Designing a minibinder for a Deinococcus DUF3809 protein

This site on the DUF3809 domain-containing protein from Deinococcus poses a mixed chemical problem. A strand offers backbone hydrogen bonds, a helix presents hydrophobic side chains, and loops mingle charged and nonpolar groups. A 64-residue binder has to complement this surface while keeping its own fold.

Target sequence: MILDARQSFTLAYPGPYAQSLAFVQDPAVALAQVRFLRGLQADAQGVRGELVVTVPILGEVDLPFVSRLQLTADGAALVPQQLAGERAWVEVSGQARAGEDGTLHFDFEFRAHLAVPEAEGWGGAAFEKMVGAAAGRTLERVARELPDSVARAIPAV

Starting binder: DLKRFSFAEYLDAMLIDYMKINREFERKLKKAIKEGSKKKIKEAIEEHKKKMKELLIKFEIIPQ

Folding the sequences together gives this model.
Amino acid sequence: MILDARQSFTLAYPGPYAQSLAFVQDPAVALAQVRFLRGLQADAQGVRGELVVTVPILGEVDLPFVSRLQLTADGAALVPQQLAGERAWVEVSGQARAGEDGTLHFDFEFRAHLAVPEAEGWGGAAFEKMVGAAAGRTLERVARELPDSVARAIPAV
Amino acid sequence: DLKRFSFAEYLDAMLIDYMKINREFERKLKKAIKEGSKKKIKEAIEEHKKKMKELLIKFEIIPQ
């Protein structure tokens, strides 16, 4: 099973272009305040960690990810890597661009890969639909948190 | 310290509850049909709907 969620947004950057460019090119800074990312390791090679959600009755649930960092002339991209040994994992894709007008432009995609266990009997397809609904809502929730989460890392005026 | 789950463990937990609800429903429905009770058939269907809704809430598939 594969599920997708996307979030595109624009934020204001209150400093000079060179600083805004450095911000979007440095995921250790830009993603530092994203609370649903745990175990975050970010360097020149890329970003890795776990996308974590809290399920009130069950506790914390995680999806591991690894993405390579690709620098561009006006920003950066996250290029997801495959996690072949995992039953459940997420691709984290991203594009970020600094504009000369004092804006930052972000486009993120989360693609969850889920090896759904086989349900016995006539209800197997219904179980898979239930899993898709749960995982889809979870991915949409974390994607919607991104604008505010990235904004928390932007310097105050 | 909160208990941590992989998403695979979360799916396995959901499947166990799902199978239990369906097995109980099949047992009750078969008994009601064998007895010829339209009342017991309706009760089994309504109980199954209730238990499935509780599962969907427990695993946050629907809110509340």
């Amino acid at each position: 099973m594969i599920l997708d969620a996307r979030q595109s947004f624009t934020l204001a950057y209150p400093g000079p272009y060179a600083q805004s460019l450095a911000f979007v090119q440095d995921p250790a800074v830009a993603l530092a305040q994203v609370r649903f990312l745990r175990g975050l390791q970010a360097d020149a090679q890329g970003v890795r960690g776990e996308l974590v959600v809290t399920v009130p009755i069950l506790g914390e649930v995680d999806l591991p990810f690894v993405s390579r960092l690709q620098l561009t002339a006006d920003g950066a991209a996250l290029v997801p890597q495959q996690l072949a040994g995992e039953r459940a994992w997420v691709e984290v894709s991203g594009q970020a661009r600094a504009g000369e007008d004092g804006t930052l432009h972000f486009d993120f995609e989360f693609r969850a890969h889920l090896a759904v266990p086989e349900a016995e009997g006539w209800g197997g397809a219904a179980f898979e639909k239930m899993v898709g609904a749960a995982a889809g809502r979870t991915l949409e929730r974390v994607a919607r948190e991104l604008p505010d989460s990235v904004a928390r890392a932007i310097p105050a005026v | 310290d909160l208990k941590r789950f992989s998403f695979a463990e979360y799916l396995d937990a959901m499947l166990i509850d799902y199978m239990k609800i369906n097995r109980e429903f099949e047992r009750k429905l078969k008994k009601a049909i064998k007895e010829g009770s339209k009342k017991k058939i309706k009760e089994a269907i309504e109980e199954h709907k209730k238990k499935m809704k509780e599962l969907l809430i427990k695993f946050e598939i629907i809110p509340q």

All structures are computed rather than measured, as is each verdict on whether binding rises, falls or holds. Each variant is made from, and compared with, the template, meaning the best design so far. Residues belong to the binder unless marked as the target's.

1. What do F7D and D12N do? F7 lies against target V61, L63, A88, L114 and A135, while D12 forms a salt bridge with target R87. Prediction: Computed binding goes down, and no reliable pose emerges. A carboxylate among nonpolar groups, the loss of an ion pair, or both could be responsible.

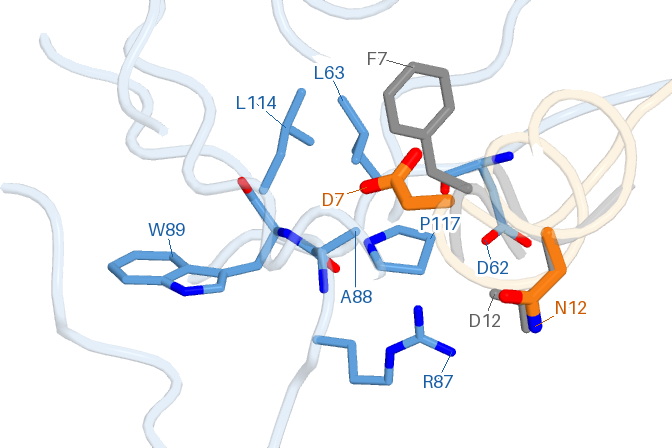
F7D and D12N overlaid on the template's pose near target L63 and R87, with old side chains gray, new ones orange and target residues blue. Each close-up shows one of several predicted models, with close polar atoms joined by dashes; the discussion ignores those that don't recur across predictions.

2. How do L15E and E26G fare? L15 contacts target P117, A119 and F127, and E26 grazes target W122. Prediction: The pair is expected to reduce affinity. The pose is uncertain, but glutamate may suit this patch poorly, and glycine may loosen the binder's first helix.

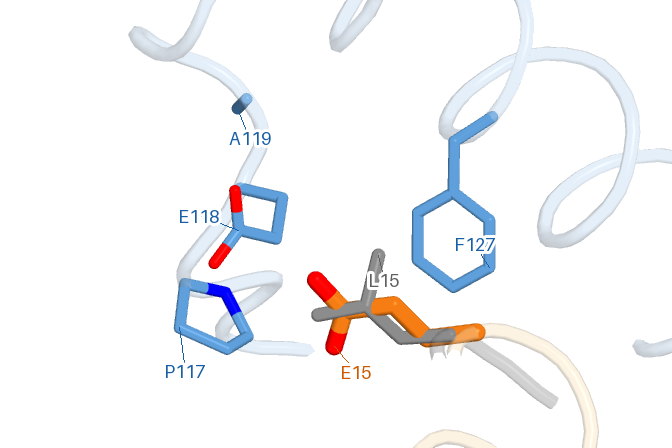
L15E beside target P117, A119 and F127.

3. What about F7I with M19R? F7 occupies the hydrophobic patch around target L63, and M19 rests on target E120. Prediction: This variant is less likely to bind, by the model. Without a dependable pose the cause is unclear, though β-branched isoleucine may fit the helix awkwardly.

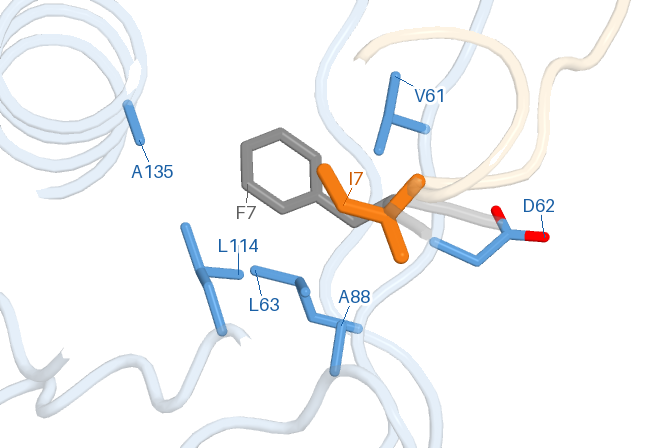
F7I among target V61, L63 and L114.

4. What follows from M14L and L15F? M14 touches target F127 and V131, while L15 meets target P117, A119 and F127. Prediction: Computed binding is about the same, so the template stays. L14 reaches target F127 and M130, and F15 adds target E118. Contacts lost by L11 and M19 may offset any gain.

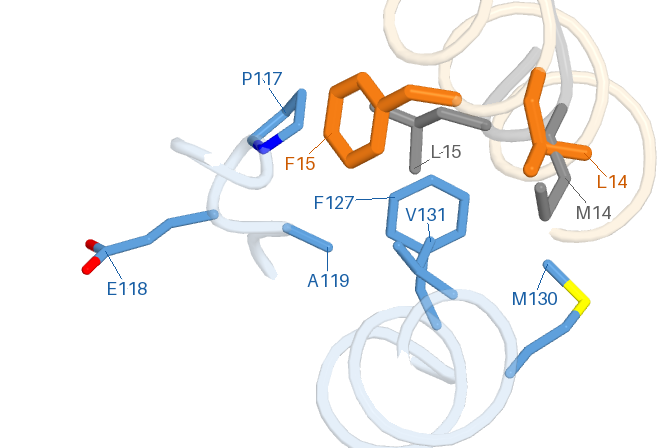
M14L and L15F near target E118, F127 and M130.

5. How does L15K alone compare? It puts a positive charge where leucine meets target P117, A119 and F127. Prediction: The mutation is predicted to be harmless, though its pose is unreliable and it is not kept. Lysine's long hydrocarbon stem might partly stand in for leucine.

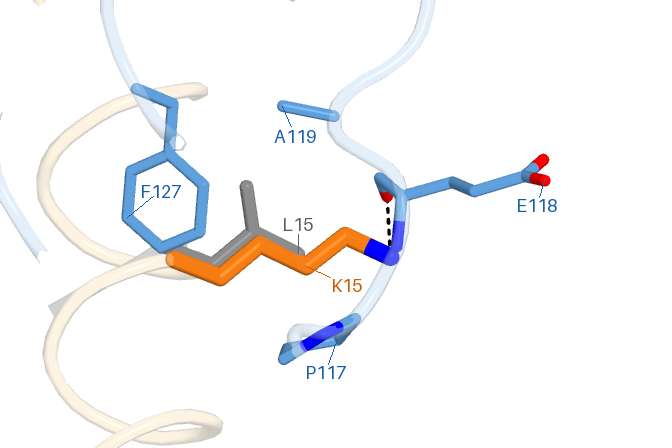
L15K beside target P117, E118 and F127.

6. What does R4Q do? R4, on the binder's strand, forms salt bridges with target E50 and D62. Prediction: Modelled binding is reduced, with no trustworthy pose. Neutral glutamine cannot form these ion pairs, which probably help secure the paired strands.

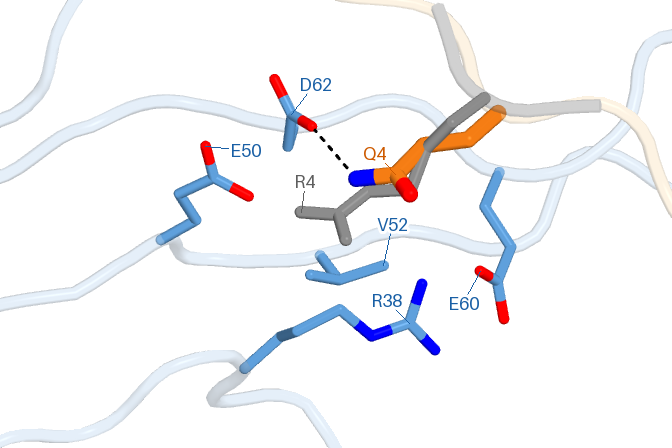
R4Q near target E50, E60 and D62.

7. What happens with F7A and E26M? F7 sits in the patch around target L63, while E26 only brushes target W122. Prediction: Computed binding goes up, and this becomes the template. A7 retains the backbone hydrogen bond to target D62 and contact with target L63. M26 and H48 now lie against target W122, whose backbone hydrogen-bonds with N22. Enclosing that tryptophan plausibly helps, though neither mutation is tested alone.

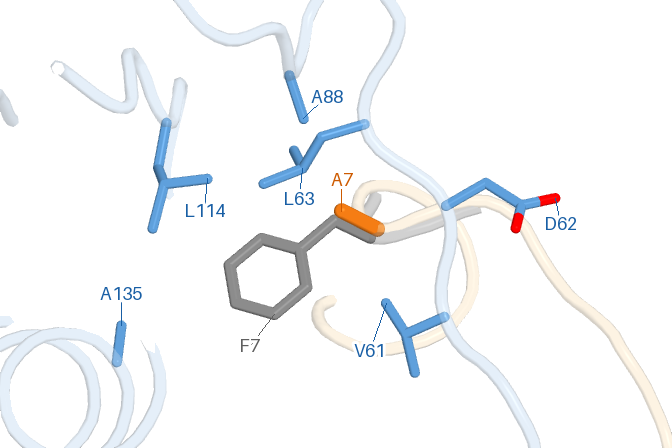
F7A beside target D62, L63 and L114.

8. How do A7K and L15M fare? A7 adjoins target D62 and L63, and L15 contacts target P117, A119 and F127. Prediction: Expected affinity falls sharply, and the model cannot place the binder with confidence. Lysine may be too polar for the patch at position 7, but methionine could also contribute.

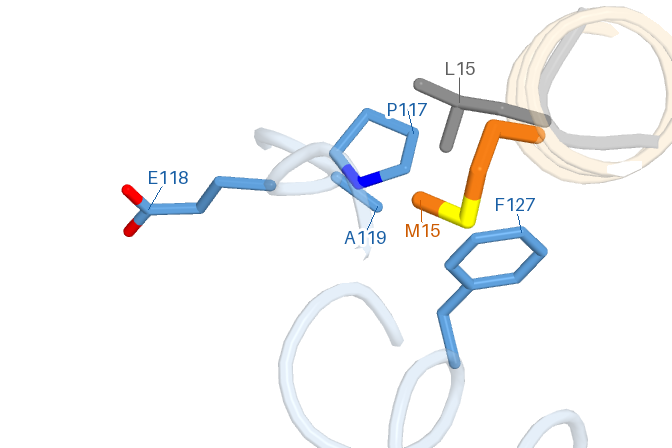
L15M overlaid on the template's pose near target P117 and F127.

9. What about L11M with H48W? L11 touches target V116, P117 and V131, and H48, on the second helix, touches target W122. Prediction: The pair is predicted to be helpful and is carried forward. M11 adds target L114, while W48 stays against target W122. A flexible methionine or a broader aromatic ring could improve the fit.

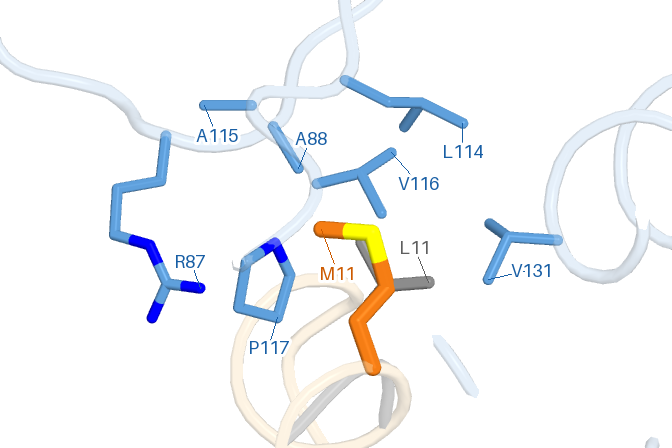
L11M among target L114, V116, P117 and V131.

10. What do L15H and M19V do? L15 meets target P117, A119 and F127, and M19 lies along target A119 and E120. Prediction: Together they are predicted to be harmful. H15 keeps leucine's partners and hydrogen-bonds to the backbone of target E118, but V19 makes no lasting contact and Y18 loses target A119. The new bond may not repay the lost packing.

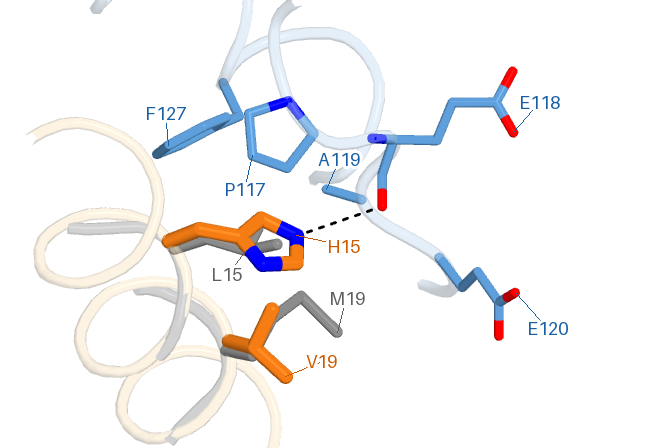
L15H and M19V along target E118, A119 and E120.

11. What follows from Y18T and F25M? Y18 contacts target A119, G123, F127 and M130 and hydrogen-bonds to that glycine's backbone, while F25 touches target W122. Prediction: The variant is far less likely to bind, by the model, and its pose is unresolved. Threonine probably cannot span the space tyrosine fills, although losing the ring of F25 may matter too.

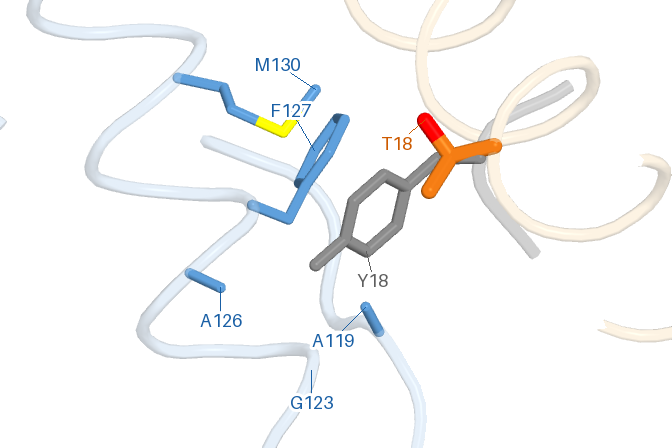
Y18T near target G123, F127 and M130.

12. How do A7S and D12F compare with the template? A7 sits against target L63, and D12 pairs with target R87. Prediction: Computed binding drops steeply, leaving no credible pose. Phenylalanine cannot keep the salt bridge, and serine brings a hydroxyl to a nonpolar patch. Either could be costly.

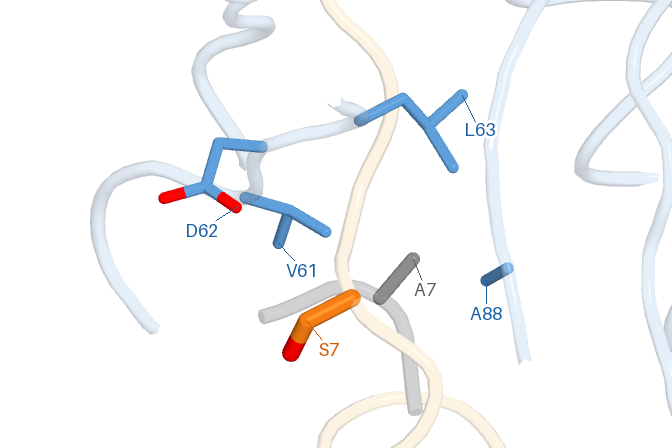
A7S overlaid on the template's pose near target D62 and L63.

13. What does L15V do alone? Leucine here spans target P117, A119 and F127. Prediction: The mutation is expected to reduce affinity. V15 reaches only target P117, while M11 loses target P117 and V131 and picks up target A115. In this template, the shorter side chain seems to unsettle neighbouring packing.

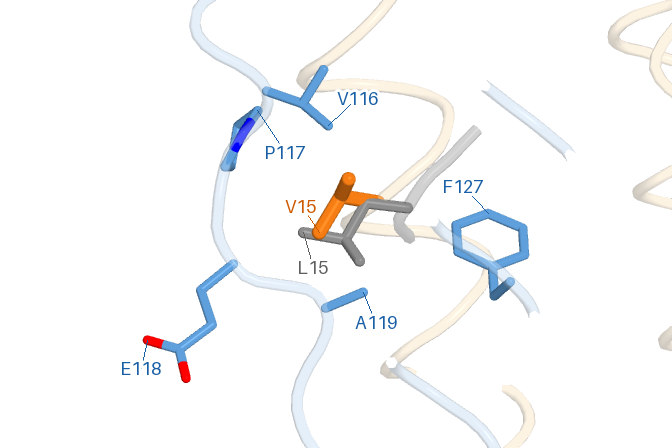
L15V beside target P117, A119 and F127.

14. How does E60G fare? The binder's E60, in its closing loop, touches target V55 and P56, makes a backbone hydrogen bond to target R137 and forms a salt bridge with target R141. Prediction: Modelled binding is improved, giving a new template. G60 merely skims target V55, so the contacts do not explain the gain. Glycine may relieve strain in the loop.

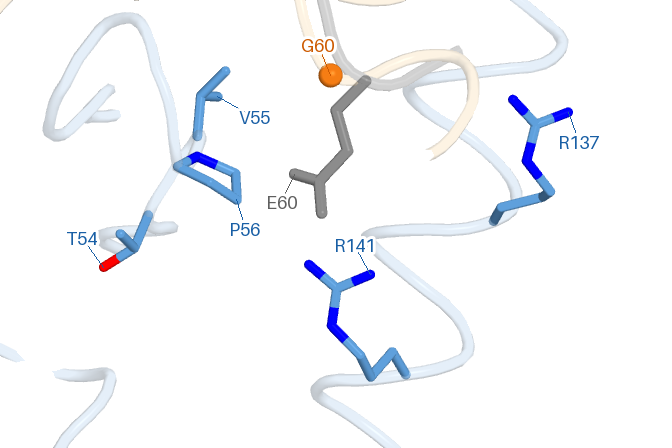
E60G near target V55, R137 and R141.

15. What happens with M11Q and M14Q? M11 contacts target V116, P117 and V131, and M14 contacts target F127 and M130. Prediction: The pair is predicted to be very harmful, and no reliable pose is found. Glutamine is close to methionine in size, so the likely cost is burying polar amides against a hydrophobic surface.

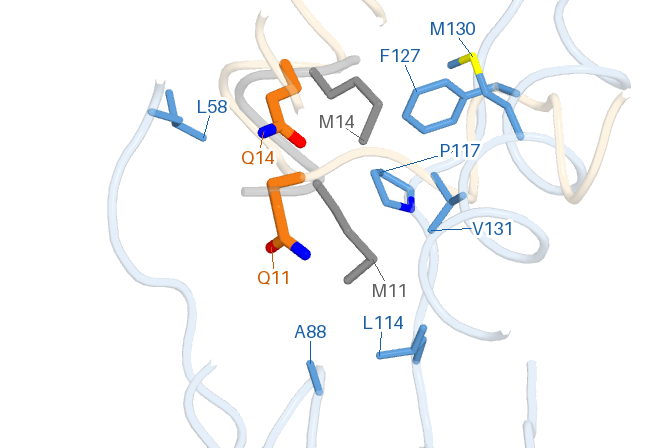
M11Q and M14Q overlaid on the template's pose near target P117, F127 and V131.

16. What about A8I with K58L? A8 touches target R87, while K58 lightly brushes target V55, I57 and L58. Prediction: Expected affinity is essentially unchanged, and neither mutation is kept. I8 still meets target R87 and L58 of the binder settles on target I57, apparently adding little.

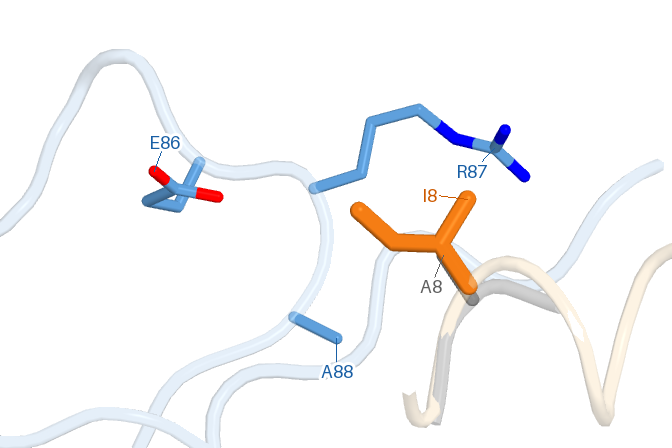
A8I beside target E86, R87 and A88.

17. What do R4Q and Y18Q do together? R4 pairs with target E50 and D62, near the like charge of target R38, and Y18 lies among target A119, G123, F127 and M130. Prediction: Computed binding goes far down, with the pose in doubt. R4Q alone costs less in variant 6, on an earlier template, which suggests that losing tyrosine adds to the damage.

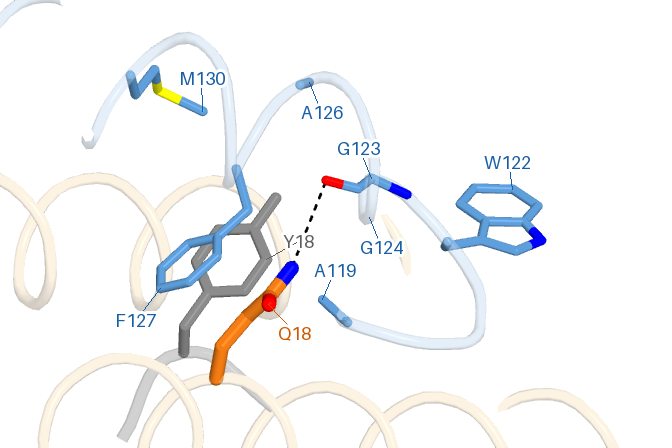
Y18Q near target G123, F127 and M130.

18. How do L2K and M11L fare? L2 touches target G59, and M11 touches target V116, P117 and V131. Prediction: The pair is predicted to be harmless, and the template stands. Both positions keep their partners, and K2 adds a hydrogen bond to the backbone of target P56. Leucine and methionine appear comparable at position 11.

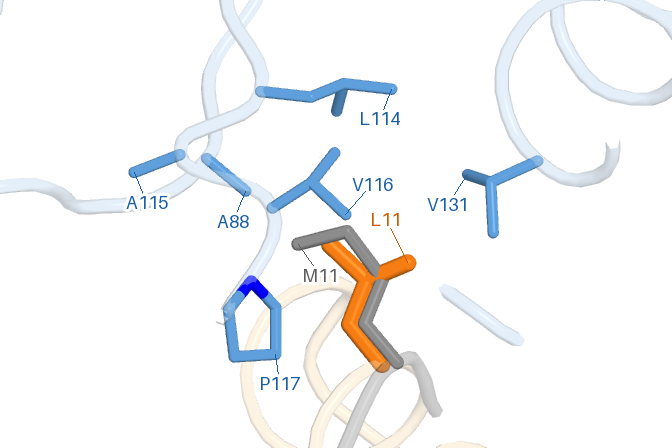
M11L among target V116, P117 and V131.

19. What follows from L15V with L55F? L15 contacts target P117, E118, A119 and F127, while L55 scarcely reaches target M130. Prediction: The pair is expected to enhance affinity and is kept. F55 presses on target M130, V15 holds target P117, A119 and F127, and M19 gains target A119 and E120, though M11 loses target V131. Given variant 13, phenylalanine is the likelier source of the gain, but it is not tested alone and the templates differ.

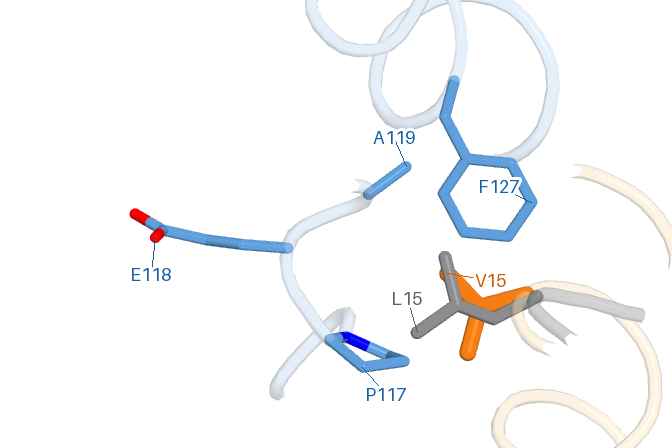
L15V near target P117, A119 and F127.

Variant 19 is the best design overall and, by the model, far more likely to bind than the start. It carries F7A, L11M, L15V, E26M, H48W, L55F and E60G, and its interface is predicted with confidence.

Final binder: DLKRFSAAEYMDAMVIDYMKINREFMRKLKKAIKEGSKKKIKEAIEEWKKKMKEFLIKFGIIPQ

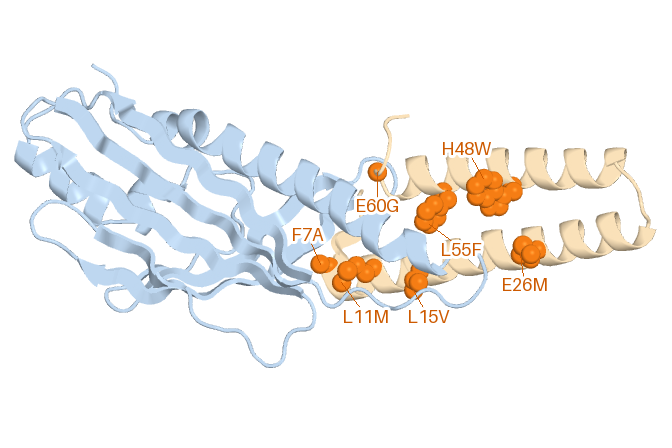
The final complex, with the target pale blue, the binder pale orange and side chains that differ from the start as orange spheres.

The predictions favor a binder whose backbone at positions 3, 5 and 7 pairs with target E60 and D62, supported by arginine at 4 facing target E50 and D62. Aspartate at 12, opposite target R87, also seems worth keeping. Along the first helix they favor alanine at 7, methionine or leucine at 11 and 14, tyrosine at 18 and methionine at 19, although most of this evidence comes from paired mutations. Position 15 accepts several side chains, with valine depending on its context.

The best modelled interface also surrounds target W122 with N22, F25, M26 and W48, sets phenylalanine at 55 against target M130, and has glycine at 60. The predictions argue against removing the charge at 4 or 12, putting polar groups at 7, 11 or 14, and replacing the ring at 18 with a smaller polar side chain.